The starting design is a helical minibinder of 82 residues that lays its first two helices against a NIPSNAP domain-containing protein from Actinomycetes. All structures and outcomes here are computed predictions, not measurements, and real binding may differ.

Target sequence: MNVYLPGEGPGQKKRAGPVQEGGTLSSYMLAQLQLKYGFANLARYEAAMATVRELFESQGITLVAGTVTQVGPLYEAFNLWEIEDQGHLERALRSMMLGDPRALEAMGELDATVEHEQTRFLGSLAFAGSPNTA

Starting binder: DELIPLPEVFREFAEIWFAAADRYGGAAFQDPRLMYRLFMAGLERVAAELGEEGSIEPGKAPSSVVEEGKELFRRYLEELAQ

Predicted structure:
């Protein structure tokens, strides 16, 4: 599970913080995972993710959707997390790793059940709405 | 030579990782996407360099082996920072 820090990318800079285009835009982390095959592996993955979700939510990171592909590649999963920014995720990972031994256990279970992971940092587009509309 | 439970050993290595992240500030230490994989790769490298010294009691390691491993891990992190 990986995320990029704010401001990373080729010549890219974050747009100025006070711009309000119909409200505050949300930030997300999308994890695309290729799991190892098998129902036992999926169950093991789900148990690990339940722990990860509990720990992330204790840090204010919300799981928007945790999914598995029904038509397409077998045992492909997507998790969409809502975050404040990349610093929020960094602080959450630090707090979990230093404060709760279940974090390391869950990471080990993810390593054992996931073959590949690709992570994207996403922002909402205006047509999709603003969760912080006054 | 006291025996340290493995979860505590991993927490000590995590402390070293985050201290390096604070000190060096490079993309490798500030990119949570890479953090888990690089942290675990470092642990695997340290284990390989130490050999089988930690196999005396399952789930624990002698404190002298842990201290040697922490020094190896710090060197690994210095390499990452370059």

On the binder's first helix, F10 meets target L104, A14 meets target M97, and E15 lies against target L98. Binder F18 spans target R94, M97 and L98, while binder D22 forms a salt bridge with that same arginine. On the second helix, P32 and M35 touch target L93, R33 hydrogen-bonds to the backbone of target T119, Y36 rests on target M107 and D111, and F39 covers target M97 and L104. Each trial mutates the parent sequence, meaning the best binder so far.

Trial 1. True or false: L34→F + F39→K would cost the binder some of its binding.

Prediction: True, binding is weaker, and the parent sequence stays. The variant cannot be placed reliably on the target. Binder L34 has no steady contact to lose, but F39 covers target M97 and L104. A charged lysine suits that oily surface poorly, making it the likelier cause.

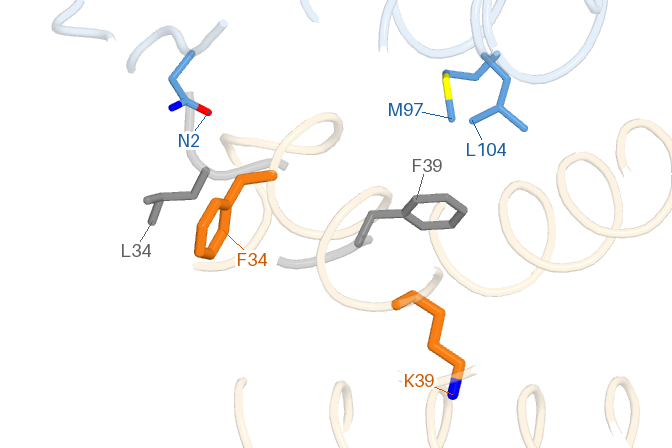
L34→F + F39→K is overlaid on the earlier pose near target M97 and L104, with old side chains gray, new ones orange and target residues blue. These views use one predicted model apiece and draw its polar contacts as dashes; the discussion ignores those that don't recur across predictions.

Trial 2. Would you keep the A14→R + F18→N variant or drop it?

Prediction: Drop it; modelled binding suffers greatly. Binder A14 and F18 both touch target M97. Arginine brings bulk and charge where a methyl group sat, and asparagine replaces a broad ring with a small polar group. Either could explain why no dependable arrangement emerges.

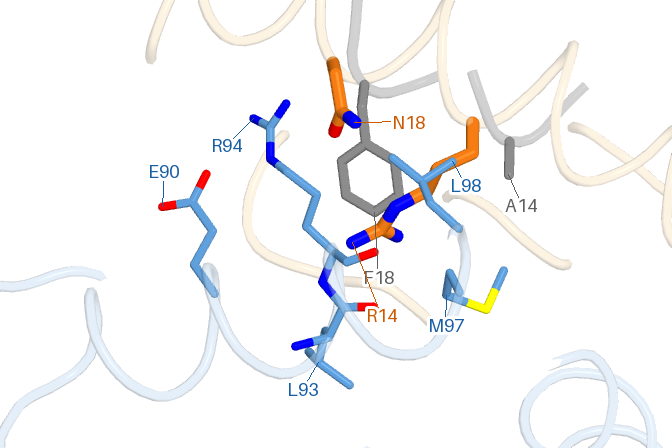
A14→R + F18→N is overlaid on the earlier pose beside target R94, M97 and L98.

Trial 3. Is the F18→S + D22→A variant a weaker or stronger partner for the target?

Prediction: Much weaker, it appears, with no clear binding position. Serine cannot cover target R94, M97 and L98 as phenylalanine does, and alanine cannot form the salt bridge. Target R94 would be deprived of both its aromatic neighbour and its opposite charge.

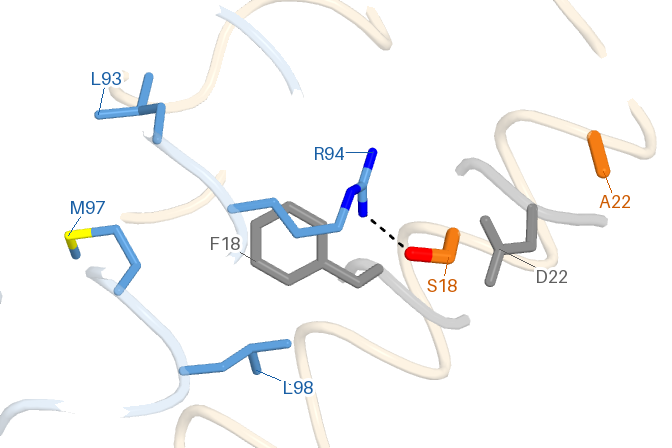
F18→S + D22→A is shown with target R94, M97 and L98.

Trial 4. Would the A14→F + F18→L variant bind less well than the parent sequence?

Prediction: Yes, far less well, and its placement is uncertain. Both binder positions remain hydrophobic, so oiliness alone seems insufficient around target M97. A ring at position 14 may crowd the surface, while leucine at 18 may cover too little of it.

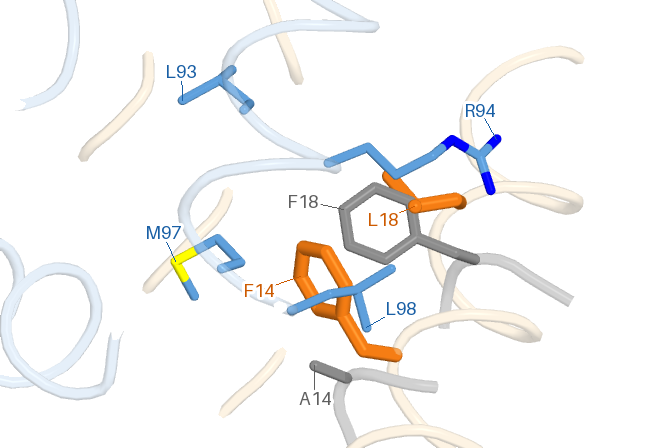
A14→F + F18→L appears beside target L93, R94, M97 and L98.

Trial 5. How would F18→Y + P58→N change the interaction with the target?

Prediction: It would strengthen it, and this variant becomes the parent sequence. Binder Y18 keeps the ring against target R94, M97 and L98 while adding a hydroxyl. Position 58, in the binder's third helix, has no steady target contact before or after. The contacts do not explain the gain, and neither mutation can take sole credit.

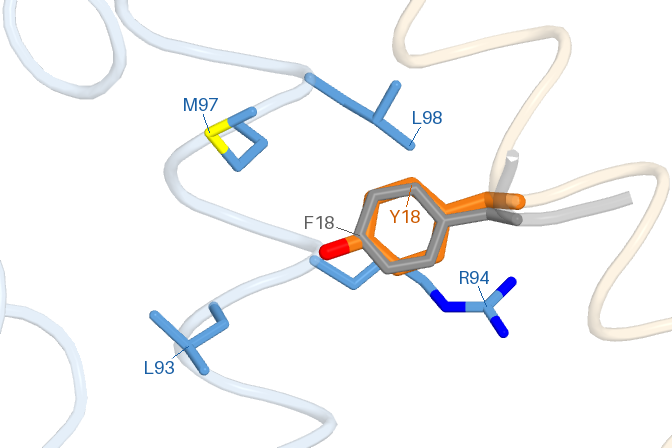
F18→Y is shown against target R94, M97 and L98.

Trial 6. Could you say whether the binder attaches better after R33→F + M35→R?

Prediction: No, it attaches less well. Binder residue 33 moves from target T119 to H116 and E117. Binder residue 35 trades contact with target L93 and M107 for a salt bridge to target E90. Elsewhere, binder R37 gains a hydrogen bond to the backbone of target E115, and binder M40 reaches target M107. These additions may not repay the loss of methionine's nonpolar fit.

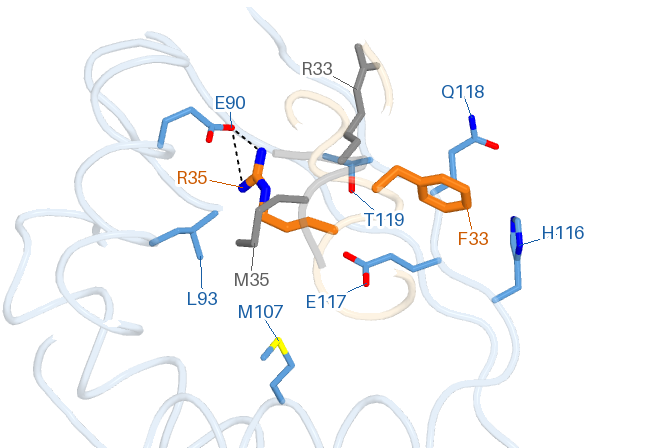
R33→F + M35→R is shown among target E90, L93, M107, H116, E117 and T119.

Trial 7. True or false: A14→K + Q30→R would cost the binder some of its binding.

Prediction: True, much is lost, and no trustworthy complex forms. Binder Q30, in a loop, only grazes target E90, and arginine might have complemented that acid. Lysine at binder position 14, however, puts a long charged chain beside target M97, plausibly outweighing any benefit.

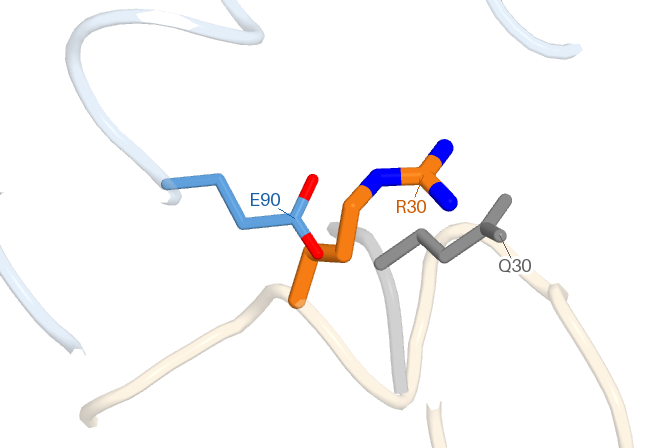
Q30→R is overlaid on the earlier pose near target E90.

Trial 8. Would you keep the Y18→M + Y36→F variant or drop it?

Prediction: Drop it; expected binding falls sharply, and the binder has no settled position. Methionine removes the flat ring lying over target R94, M97 and L98. Phenylalanine removes a hydroxyl from the side chain beside target M107 and D111. Both changes look mild, and this trial cannot separate their costs.

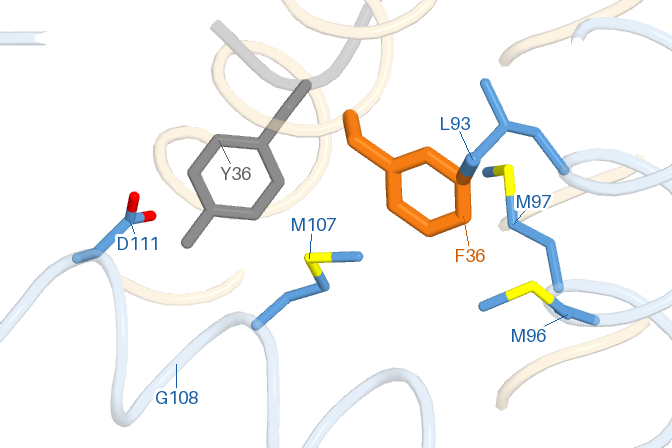
Y36→F appears with target M107, G108 and D111.

Trial 9. Is the D22→K + R33→V variant a weaker or stronger partner?

Prediction: Weaker, it appears. Reversing the charge at binder position 22 ends the salt bridge with target R94, while residue 33 exchanges target T119 for L110. The binder shifts: its F10 gains target M97 and L98, and its Q30 reaches target F121. But its E15 and Y18 leave target L98, and Y18 also leaves target M97. The salt bridge may help keep the first helix aligned.

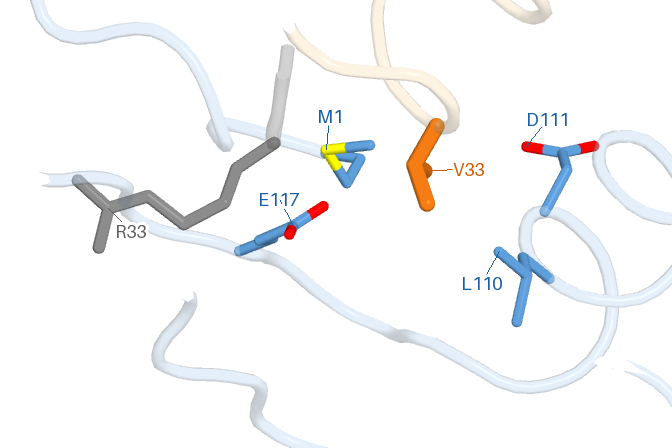
R33→V is shown near target L110, D111 and E117, with the old binder overlaid on the new pose.

Trial 10. How would F10→V + M35→V change the interaction?

Prediction: It would weaken it greatly, leaving no reliable fit. In the parent sequence, F10 reaches target L104 and M35 reaches target L93 and M107. Valine is probably too short for these jobs, and its branching close to the backbone also makes it a poor helix former.

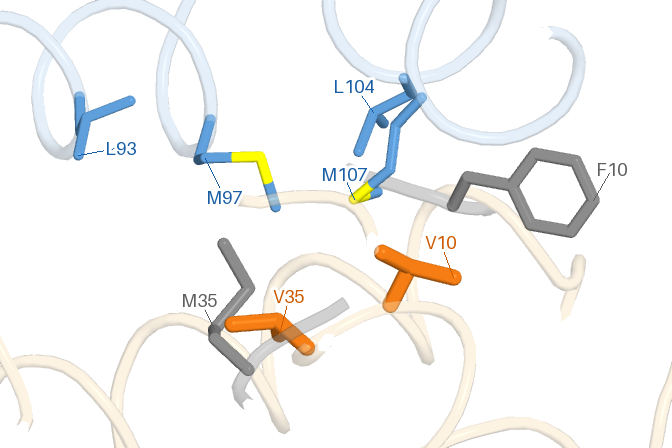
F10→V + M35→V is shown with target L93, M97, L104 and M107.

Trial 11. Would the M35→F + Y36→H variant bind less well than the parent sequence?

Prediction: No, it would bind better, and both mutations are carried forward. Binder F35 rests on target M97, whereas methionine touched target L93 and M107. Binder H36 keeps tyrosine's partners, target M107 and D111. The binder repositions, bringing its F10 to target M97 and its P32 to target M107. More aromatic cover around target M97 may help, though the two mutations are not tested apart.

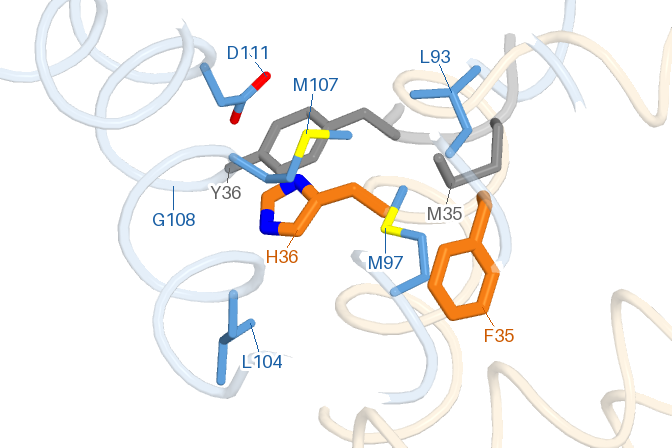
M35→F + Y36→H appears among target L93, M97, M107 and D111.

Trial 12. Could you say whether the binder attaches better after D22→Y + R33→H?

Prediction: No, it attaches far less well, and where it sits is unclear. In the current parent sequence, D22 pairs with target R94, while R33 touches target M107 and forms salt bridges with target D111 and E117. Tyrosine is neutral and histidine mostly so, which probably removes charge pairing from both helices at once.

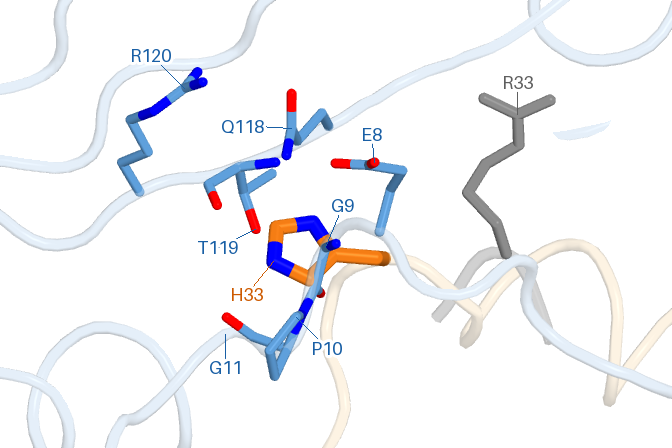
R33→H is overlaid on the earlier pose, with target Q118, T119 and R120 among the residues drawn.

Trial 13. True or false: D22→I + D31→T would cost the binder some of its binding.

Prediction: True, and the loss is large. Binder T31 makes a hydrogen bond to target E117 where aspartate had no steady partner, but binder I22 gives up target R94. The binder moves and picks up other contacts, including its P32 with target F56. Meanwhile its F10, A14 and E15 lose target L104, M97 and L98, respectively. As in trial 9, losing the salt bridge accompanies a rearrangement along the first helix.

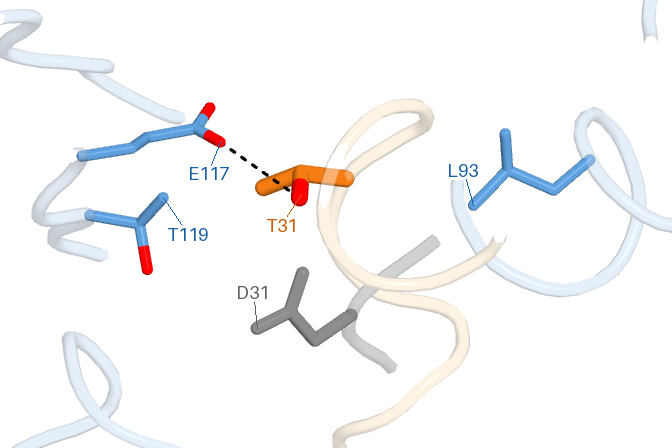
D31→T is shown near target L93, E117 and T119, with the old binder overlaid on the new pose.

Trial 14. Would you keep the A14→L + Y18→E variant or drop it?

Prediction: Drop it; computed binding suffers badly, with no convincing placement. Glutamate might seem a good partner for target R94, but binder Y18 also covers target M97, which offers a charge nothing. Leucine at binder position 14 may add crowding at that same methionine.

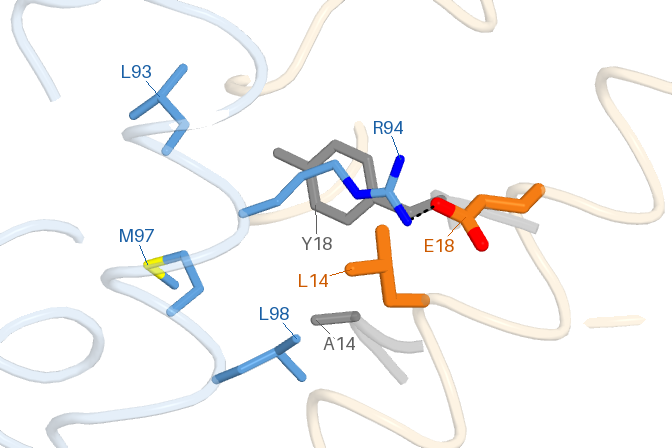
A14→L + Y18→E is shown beside target R94, M97 and L98.

Trial 15. Is the E15→L + F39→N variant a weaker or stronger partner?

Prediction: Far weaker, it appears, and the complex is poorly defined. Binder E15 lies against target L98, so leucine looks reasonable there. Suspicion falls more on binder position 39, where asparagine removes the ring touching target L104. Trial 1 points the same way, although neither trial isolates that position.

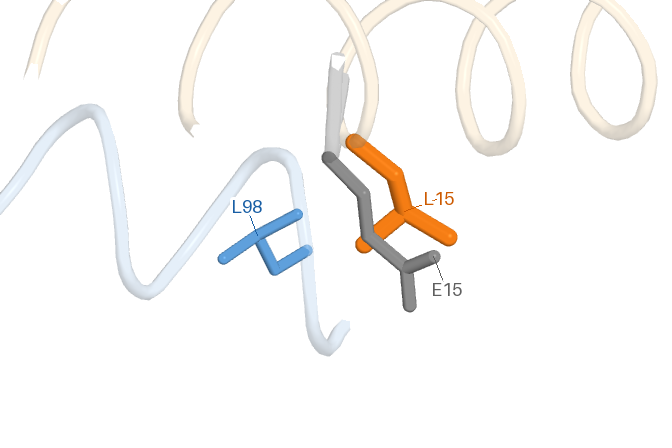
E15→L appears next to target L98.

Trial 16. How would P7→I + D22→A change the interaction?

Prediction: It would weaken it severely, leaving the binder's position in doubt. Binder P7 fits against target P101 and L104, and isoleucine changes both that shape and the backbone's rigidity. Alanine also removes the charge that pairs with target R94, so both mutations may contribute.

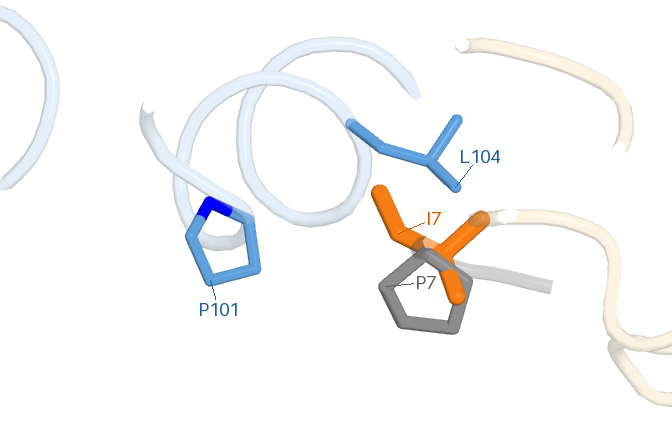
P7→I is shown with target P101 and L104.

Trial 17. Could you say whether the binder attaches better after Q30→H + H36→Y?

Prediction: Yes, it attaches far better, and this variant becomes the parent sequence. Binder H30 keeps the hydrogen bond that glutamine makes to target E90 in the preceding design. The restored Y36 retains target M107 and D111 and extends to target L104 and G108. The binder shifts, and its P32 leaves target M107. Tyrosine's broader reach is a plausible reason for the gain, but H30 may share the credit.

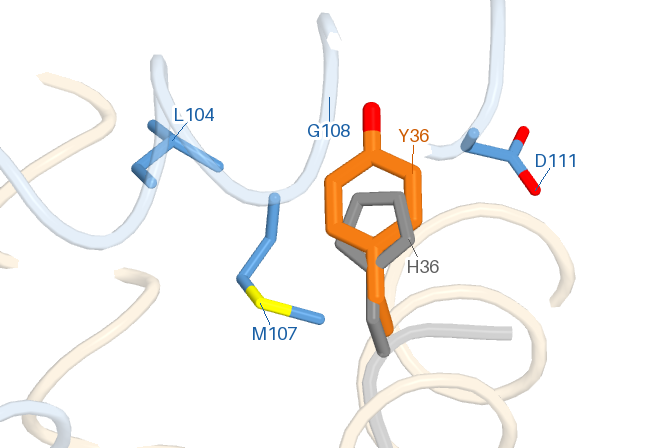
H36→Y is shown against target L104, M107, G108 and D111.

Trial 18. Would the Y18→Q + D22→E variant bind less well than the parent sequence?

Prediction: Yes, far less well. Binder Q18 holds on to target R94 but loses target M97 and L98. Binder E22 has no steady contact despite keeping its negative charge, suggesting that geometry matters too. Binder F10 gains target M107, but binder A14 leaves target L98, and the salt bridge from binder R33 to target E117 breaks.

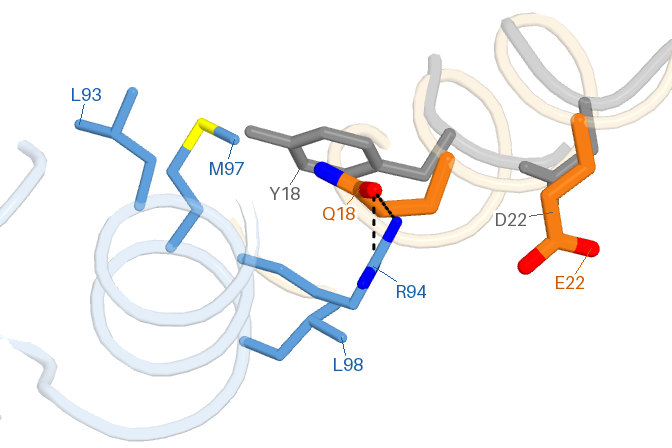
Y18→Q + D22→E appears beside target R94, M97 and L98.

Trial 19. True or false: F10→I + R33→V would cost the binder some of its binding.

Prediction: True, a great deal is lost. Binder I10 keeps target L104 but misses target M97 and A103. Binder V33 touches target L110 and D111, replacing arginine's contact with target V114 and salt bridge to target E117. Binder P32 and F35 gain contacts, while binder P7 loses target L104 and binder Y18 loses target L98. Shorter reach and lost charge are both plausible causes.

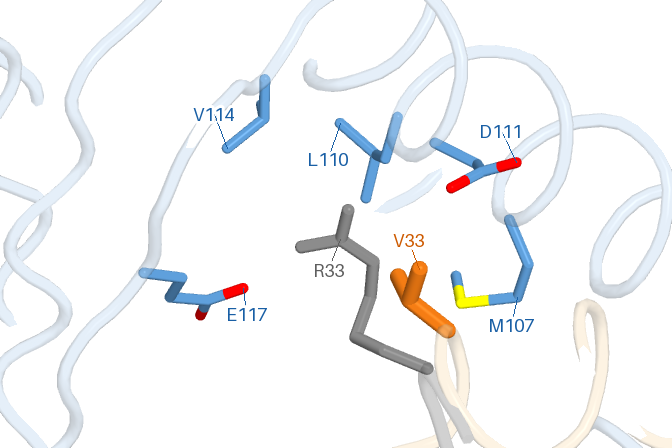
R33→V is shown among target L110, D111, V114 and E117.

The best design overall comes from trial 17 and is predicted to bind far better than the start, with a confidently modelled interface. It carries F18→Y + Q30→H + M35→F + P58→N, with position 36 back at its original tyrosine.

Final binder: DELIPLPEVFREFAEIWYAAADRYGGAAFHDPRLFYRLFMAGLERVAAELGEEGSIENGKAPSSVVEEGKELFRRYLEELAQ

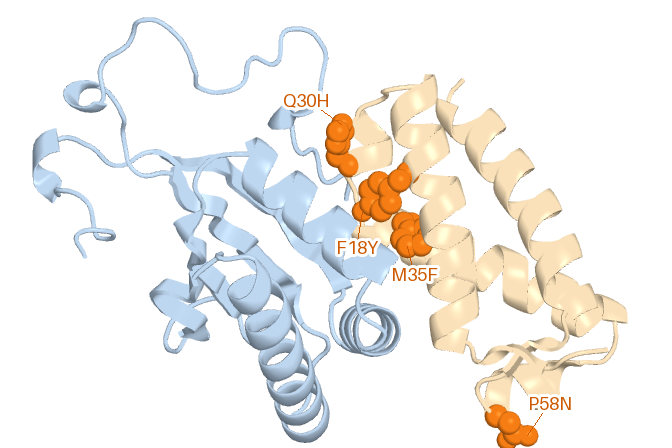
The whole final complex shows the target in pale blue and the binder in pale orange, with side chains that differ from the start as orange spheres.

The predictions favor a binder that covers the target's hydrophobic helical surface with aromatic rings. Binder F10, Y18 and F35 gather around target M97, F39 meets target L104, and Y36 stretches from target L104 to D111. Compact residues fill in beside them: binder P7 at target P101 and L104, A14 at target M97 and L98, and P32 at target L93. Around this patch, the favored design matches polar partners: binder D22 with target R94, H30 with target E90, R33 with target E117, and R37 with target D111.

Because mutations come in pairs, rules for single positions remain inferences. Still, the predictions argue against enlarging binder A14, removing the rings at binder positions 10, 18 or 39, putting a short or charged residue at binder position 35, or replacing binder D22 or R33. A new hydrogen bond or salt bridge does not appear to compensate for disturbing the hydrophobic fit.